Scientist: An arginine on one of the target's loops stands beside a largely hydrophobic patch. What sort of binder suits that mixture? The target is a Streptomyces polyketide cyclase, or possibly one domain of it.

Target sequence: MPQVRVSVAVPRTAADVFDFLADGCNLARWHSGVAEIRADRAGTYRYRFPGRRRETLLQRWLDQEGWRISFLGERLWTPLGSQVPRHDFRVAPHGDGCHVDIGVSVRLWGGMVALWPVVEMGWRRDLPEDARRLYRLLTAAGQGGAVADSGAARVRSRQN

Starting minibinder, 71 residues: MRFDPDELFRKLRRALSEEGVDTPPSDEGIRAVVRAVARSGDPPLARRVLSDRRLIRALVDVLLDVFGRRR

The predicted pose of the binder on its target:
């Protein structure tokens, strides 16, 4: 299954970042694939793609021991075939902060398989900017001075 | 029977302009779809896409899903 990934270093604890990412309602604040989202049932959300009006479902899966979160989209049918998007997050403690791996996988069937390069192109363009928005969001909630980090601008935080 | 990529581009661009989205897919995105259809290599898809409104609609939906933005 083809996948697009980016990584970002965040000057927040892994536990704080994991809790933030595990709340699917936060996705619309930073993730370009999610325009609006609301909780539906435990671990299930209704959201919409930025270009569409209709809501679709997103189901969360947690691996608390592995610091991993997945959001699995429902199958989307078209005359060309179908697709199932999946968003994966992995948090890894690192120094006073953590690294966040952000991934998108899309399973395609039928004629949709021919369009994989288009899907990949969209995410290769958008996911790095999503990571930067996530970084800014998580550092705006923090305190402290400015410290440069690889791929991120600030490391210094309230963490003592 | 040959597939005309410029005709597909114009059809997709016209259909997208009628969608009323706030940030429509770019010409680059449309060209990526046209290229993918041409590279599919199977004559059925390339031949059918220009004459089948359902396939044009499905390609428009892919462009909206990947690149489009509505409020």
């Amino acid at each position: 299954m083809p996948q697009v990934r980016v990584s970002v270093a965040v000057p927040r604890t892994a536990a704080d970042v994991f809790d933030f990412l595990a709340d699917g309602c936060n996705l619309a604040r930073w993730h370009s694939g999610v325009a609006e989202i609301r909780a539906d049932r435990a671990g299930t959300y209704r959201y919409r793609f930025p270009g569409r009006r209709r809501e679709t479902l997103l189901q969360r899966w947690l691996d608390q021991e592995g610091w991993r979160i997945s959001f699995l989209g429902e199958r989307l049918w078209t005359p060309l075939g179908s697709q199932v998007p999946r968003h994966d997050f992995r948090v890894a403690p690192h120094g006073d902060g953590c690294h966040v791996d952000i991934g998108v996988s899309v399973r395609l069937w039928g004629g949709m398989v021919a369009l994989w390069p288009v899907v990949e192109m969209g995410w290769r363009r958008d996911l790095p900017e999503d990571a930067r928005r996530l970084y800014r969001l998580l550092t705006a909630a923090g305190q402290g001075g400015a410290v440069a980090d690889s791929g991120a601008a600030r490391v210094r935080s309230r963490q003592n | 029977m040959r597939f005309d990529p410029d005709e597909l581009f114009r059809k997709l661009r016209r259909a997208l302009s009628e969608e009323g989205v706030d940030t429509p897919p770019s010409d680059e995105g449309i060209r990526a779809v046209v290229r993918a259809v041409a590279r599919s290599g199977d004559p059925p898809l390339a031949r059918r896409v220009l004459s089948d409104r359902r396939l044009i609609r499905a390609l428009v939906d892919v462009l909206l899903d990947v690149f489009g933005r509505r409020r």

Colleague: That is the target's Arg52, and the binder's Asp65 forms a salt bridge with it. The binder's second and fourth helices cover the patch, which includes target Pro79 and Leu80 on a loop and Met112, Leu115, Val118, Val119 and Met121 in a helical stretch. Every structure and outcome here comes from prediction, with no binding measured.

Scientist: What happens with aspartate 61 to glutamate, in the fourth helix, and arginine 70 to tryptophan, in the tail?

Colleague: The pair is predicted to diminish binding. Binder Asp61 rests against target Arg52, which the longer glutamate only grazes. Binder Arg70 hydrogen-bonds to target Arg48, Pro50 and Gly51, whereas tryptophan finds no lasting partner. Either loss could matter.

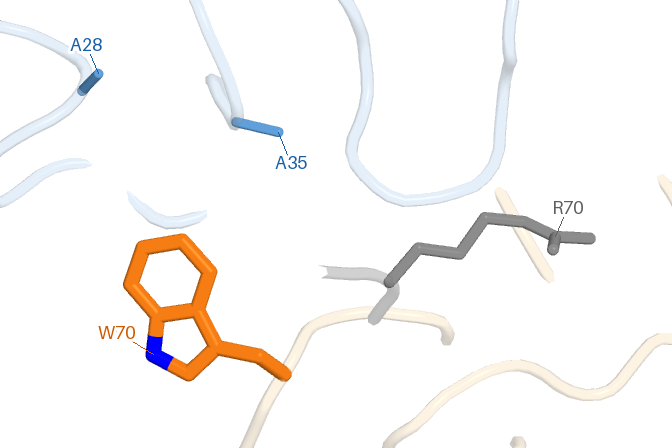
Arginine 70 to tryptophan near target Ala28 and Ala35, with the old binder overlaid on the new pose, the old side chain gray, the new one orange and target residues blue. Dashes in these pictures mark polar contacts in a single prediction; the description keeps to bonds found in a majority of the models.

Scientist: And leucine 45 to lysine, in the third helix, with alanine 58 to leucine, in the fourth?

Colleague: This variant comes out far behind in the prediction, with no reliable placement on the target. Binder Ala58 sits against target Pro79 and Leu80, where leucine may not fit. Lysine also puts a charge where binder Leu45 brushes that same leucine.

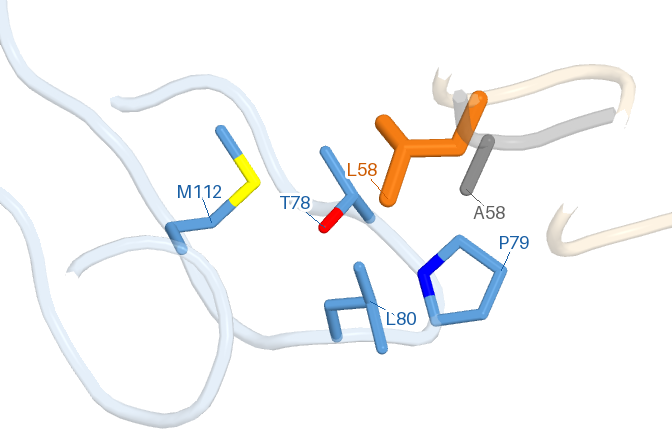
Alanine 58 to leucine, with target Thr78, Pro79, Leu80 and Met112.

Scientist: How about aspartate 65 to leucine and phenylalanine 67 to asparagine, both in the fourth helix?

Colleague: They are predicted to be very harmful, and the binding mode becomes uncertain. Leucine cannot keep the salt bridge to target Arg52. Small, polar asparagine replaces a ring that covers target Val118, Met121, Gly122 and Arg125. Their separate costs are unknown.

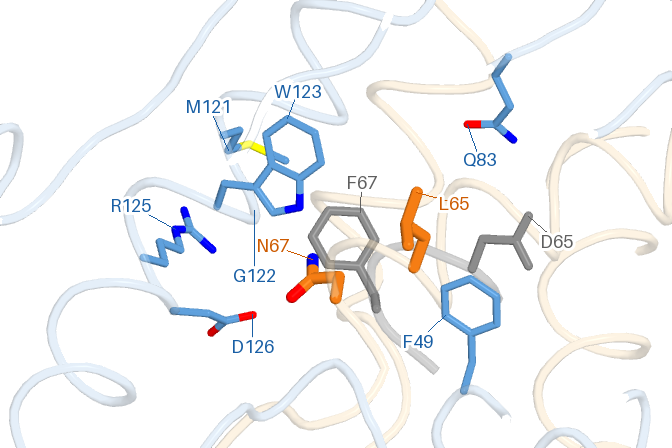
Aspartate 65 to leucine and phenylalanine 67 to asparagine, with target Phe49, Met121, Gly122 and Arg125.

Scientist: In the second helix, what of valine 33 to threonine with alanine 36 to phenylalanine?

Colleague: Affinity is expected to be sharply reduced, and no convincing complex emerges. Binder Val33 originally touches target Val118, and binder Ala36 touches target Leu115. A hydroxyl may be unwelcome on this greasy surface, or the ring may be too large.

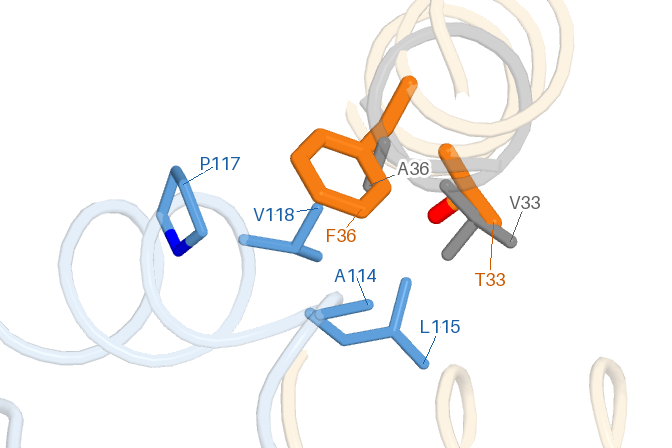
Valine 33 to threonine and alanine 36 to phenylalanine, with target Ala114, Leu115 and Val118.

Scientist: Suppose we take alanine 36 to methionine and aspartate 65 to glutamate?

Colleague: That is predicted to diminish binding greatly, leaving no trustworthy pose. Methionine is flexible, but needs much more room than alanine beside target Leu115. Glutamate keeps the charge, though its extra carbon could misalign the salt bridge to target Arg52.

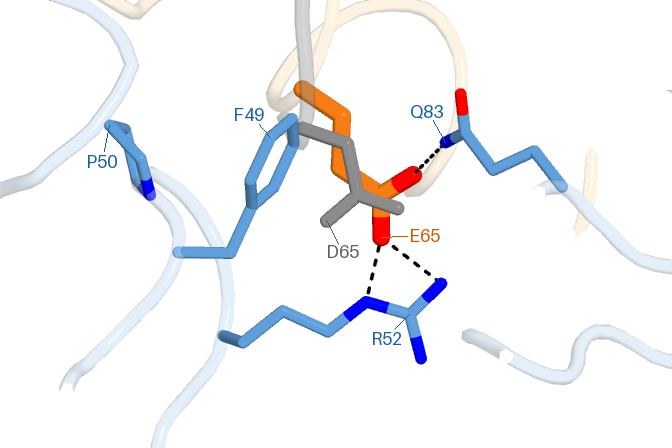
Aspartate 65 to glutamate, with target Phe49, Pro50, Arg52 and Gln83.

Scientist: What does valine 62 to tyrosine do alone, in the fourth helix?

Colleague: It comes out far behind in the prediction. Valine touches target Met112 and Leu115; tyrosine adds Val118 and Val119, plus a hydrogen bond to the latter's backbone. But the binder shifts, and its Val66 loses target Val119. Accommodating the hydroxyl may pull the helix out of place.

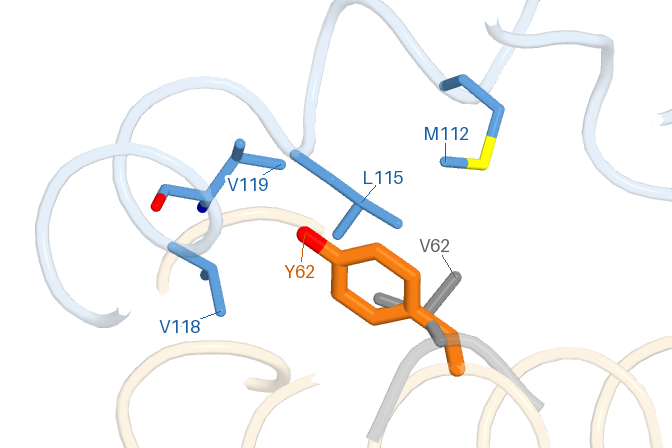
Valine 62 to tyrosine, with target Met112, Leu115, Val118 and Val119.

Scientist: And alanine 36 to arginine, with leucine 64 to alanine in the fourth helix?

Colleague: The combination is predicted to be very harmful, with no dependable docking. Arginine brings bulk and charge next to target Leu115. Binder Leu64 only skims target Gly51 and Arg52, but trimming it might loosen the binder's own fold.

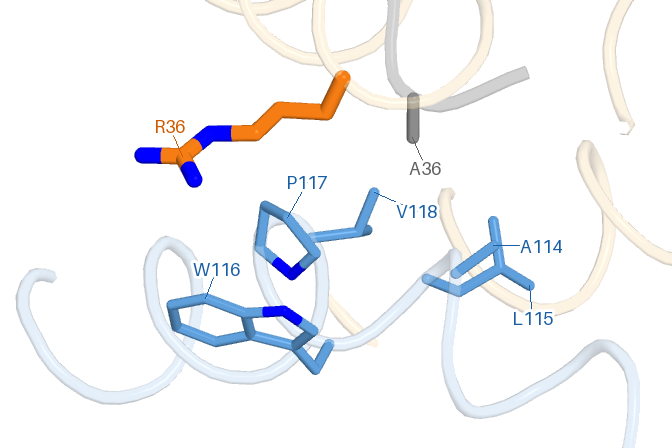
Alanine 36 to arginine, with target Ala114, Leu115, Trp116 and Val118.

Scientist: What about valine 33 to alanine by itself?

Colleague: It is predicted to be harmless, though no improvement, so the starting design remains the running best. Contact with target Val118 fades to a light touch, and binder Arg71 comes near the like-charged target Arg125. The valine's full bulk seems dispensable.

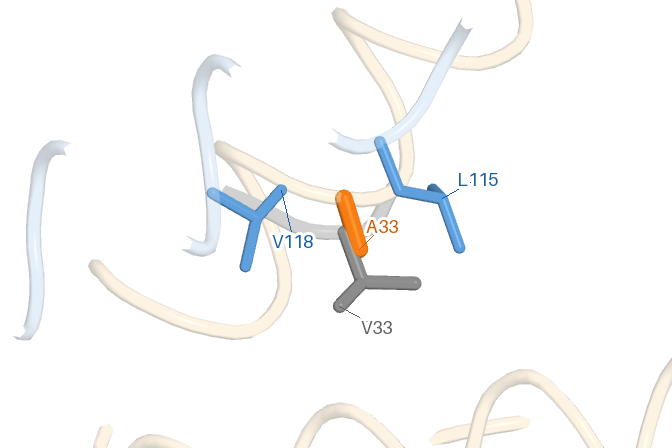
Valine 33 to alanine, with target Leu115 and Val118.

Scientist: How does valine 62 to phenylalanine fare?

Colleague: It is predicted to boost binding and becomes the running best. The ring keeps target Met112 and Leu115 and reaches Val118 and Val119. Binder Ala32 gains target Val118, while binder Arg69 leaves target Pro50. Tyrosine reaches the same four residues, which suggests that this hydrophobic surface welcomes the ring but not its hydroxyl.

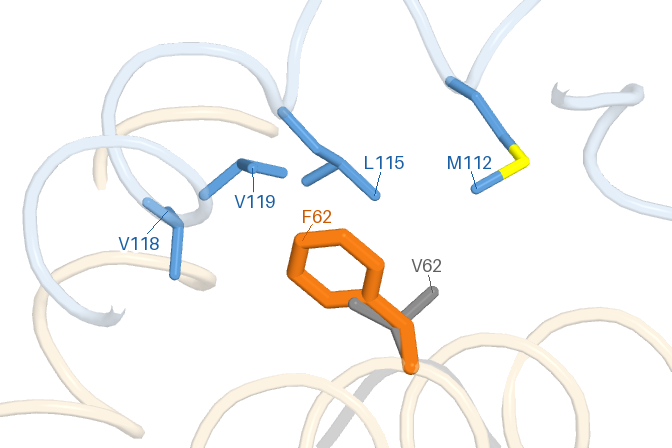
Valine 62 to phenylalanine, with target Met112, Leu115, Val118 and Val119.

Scientist: On that background, what of methionine 1 to glycine, at the binder's tip, and aspartate 61 to glutamine?

Colleague: Together they are expected to enhance affinity, and both join the running best. Position 1 has no stable target contact either way. Glutamine stays against target Arg52 and adds a hydrogen bond to the backbone of target Gly51, while binder Arg69 gains target Trp123. An amide can donate a hydrogen bond where a carboxylate cannot, a plausible benefit, although glutamine is not tested alone.

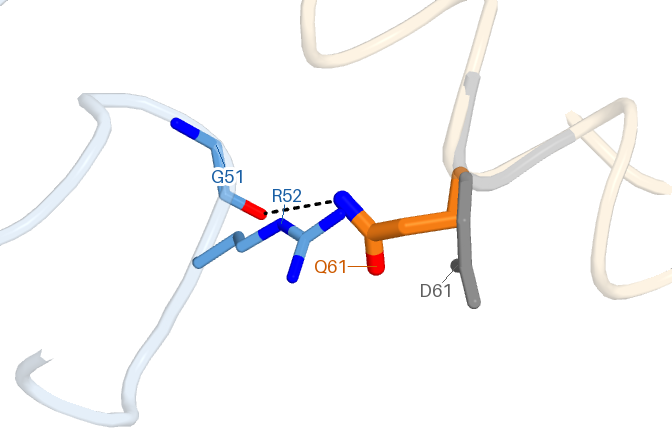
Aspartate 61 to glutamine, with target Gly51 and Arg52.

Scientist: What follows from phenylalanine 62 to alanine?

Colleague: Binding is predicted to diminish steeply. Alanine retains only target Met112, and binder Ala32, Leu55 and Leu59 also lose hydrophobic contacts. New contacts at the edges do not compensate, so the ring appears to seat its neighbours as well as itself.

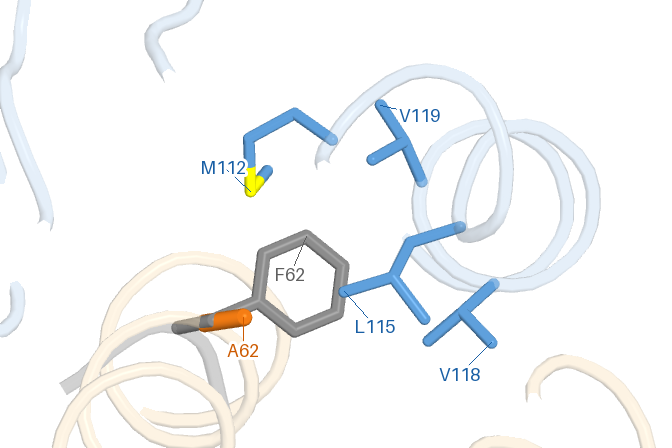
Phenylalanine 62 to alanine, with target Met112, Leu115, Val118 and Val119.

Scientist: And arginine 54 to histidine with alanine 58 to aspartate, in the fourth helix?

Colleague: These come out far behind in the prediction. Histidine loses the arginine's contact with target Pro79. Aspartate touches both target Pro79 and Leu80, where alanine touches just the leucine, but holding a charge against nonpolar groups is probably costly.

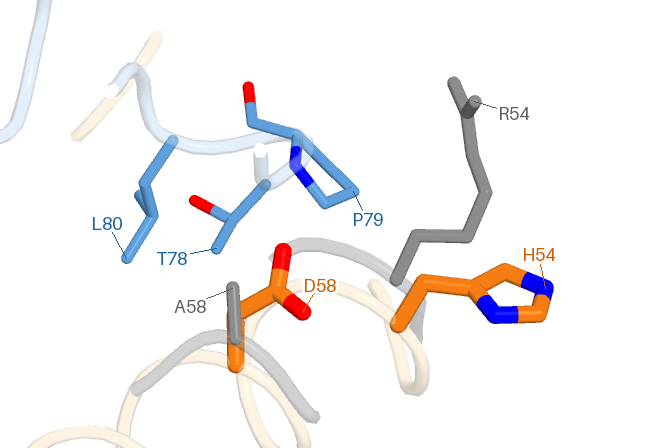
Arginine 54 to histidine and alanine 58 to aspartate, with target Thr78, Pro79 and Leu80.

Scientist: How about alanine 58 to serine?

Colleague: That is predicted to be harmless, with no clear gain, and is not carried forward. Serine keeps the contact with target Leu80, and the backbone of binder Phe67 picks up a hydrogen bond to target Arg125. A little polarity seems acceptable in a small, uncharged side chain.

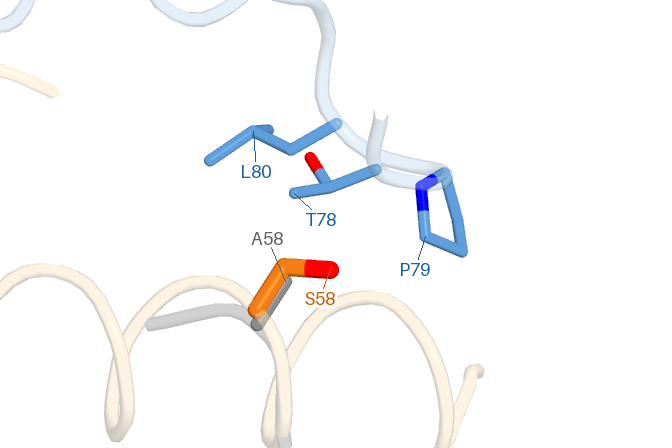
Alanine 58 to serine, with target Thr78, Pro79 and Leu80.

Scientist: What about glutamine 61 to histidine with aspartate 65 to leucine?

Colleague: This variant is expected to reduce affinity. Histidine stays beside target Arg52 but loses the hydrogen bond to target Gly51. Leucine keeps the aspartate's contact with target Phe49 but gives up the salt bridge. Binder Arg69 also leaves target Ser32, Gly33 and Trp123, so the polar edge appears to loosen.

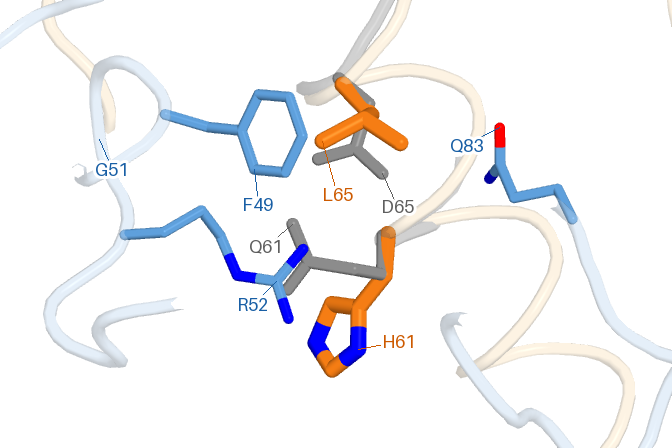
Glutamine 61 to histidine and aspartate 65 to leucine, with target Phe49, Gly51 and Arg52.

Scientist: And glycine 29 to glutamine, in the second helix, with valine 66 to threonine, in the fourth?

Colleague: The pair is predicted to be helpful, and both enter the running best. Glutamine brushes target Met121 and Arg125, where glycine has no lasting contact, and threonine touches target Val118 as valine does. Binder Phe67 gains target Gly122 and a backbone hydrogen bond to target Arg125, but other contacts go, including the hydrogen bond from binder Gln61. These exchanges don't clearly explain the gain; replacing glycine may simply steady the helix.

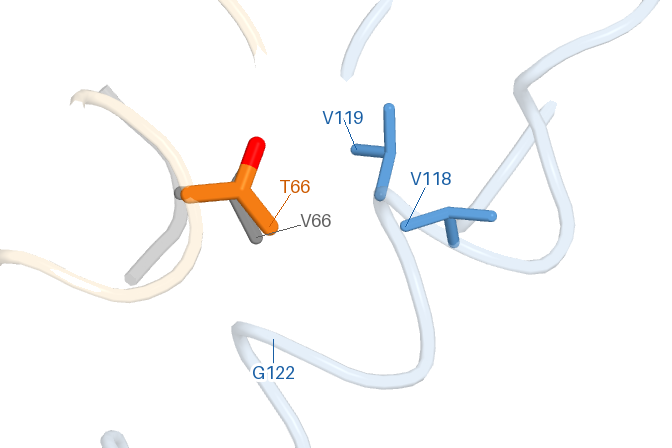
Valine 66 to threonine, with target Val118, Val119 and Gly122.

Scientist: What of serine 40 to phenylalanine, in a loop, with phenylalanine 67 to leucine?

Colleague: They are predicted to diminish binding severely. The new ring lies against target Gly111 and Ala114, where serine only grazes the alanine. Leucine keeps target Val118, Met121 and the backbone hydrogen bond, but no longer covers target Gly122 and Arg125. That lost coverage may be the cost, though the added ring could also be responsible.

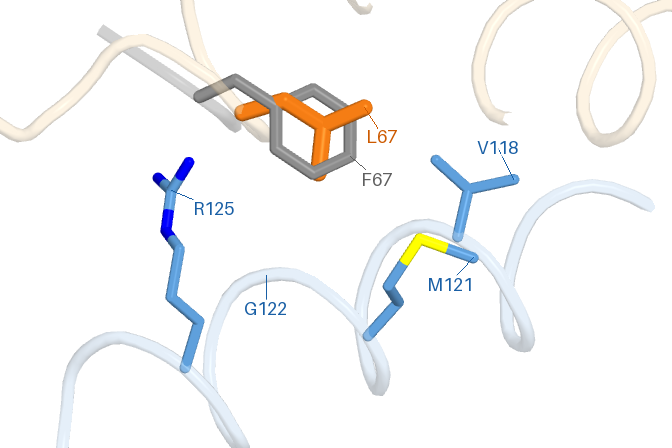
Phenylalanine 67 to leucine, with target Val118, Met121, Gly122 and Arg125.

Scientist: And alanine 32 to valine, in the second helix, with phenylalanine 67 to tryptophan?

Colleague: That variant comes out behind in the prediction. Valine makes firmer contact with target Val118, but tryptophan loses target Gly122 and the backbone hydrogen bond to target Arg125. Despite gains elsewhere, binder Ala36 leaves target Leu115 and binder Thr66 leaves target Val118. The extra bulk may disturb the fit.

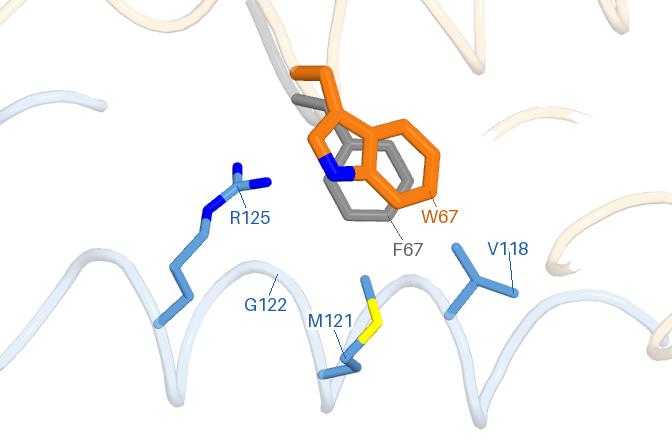
Phenylalanine 67 to tryptophan, with target Val118, Met121, Gly122 and Arg125.

Scientist: Which design is best overall?

Colleague: The one carrying Gly1, Gln29, Gln61, Phe62 and Thr66. It comes out far ahead of the start in the prediction, with a confidently modelled interface.

Final sequence: GRFDPDELFRKLRRALSEEGVDTPPSDEQIRAVVRAVARSGDPPLARRVLSDRRLIRALVQFLLDTFGRRR

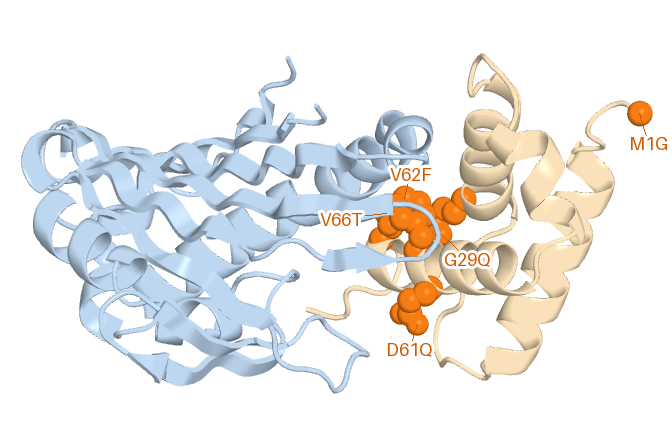
The final complex, with the target pale blue, the binder pale orange and side chains that differ from the start as orange spheres.

Scientist: So what does this target want from a binder?

Colleague: The predictions most clearly favor phenylalanine at binder position 62, spanning target Met112, Leu115, Val118 and Val119; tyrosine and alanine both do much worse. Binder Leu55 and Leu59 extend that hydrophobic contact to target Leu80. Position 58 accepts alanine or serine, and position 33 valine or alanine.

Paired mutations give less certain guidance. They favor a second phenylalanine at binder position 67, over target Met121 and Gly122, a small residue at 36 beside target Leu115, and glutamine at 29 with threonine at 66. At the polar edge, they favor Gln61 and Asp65 beside target Arg52, and the best design also has its Arg69 in a salt bridge with target Asp126. Avoid bulk or charge at 36 and 58, and don't assume that an extra hydrogen bond improves a hydrophobic fit.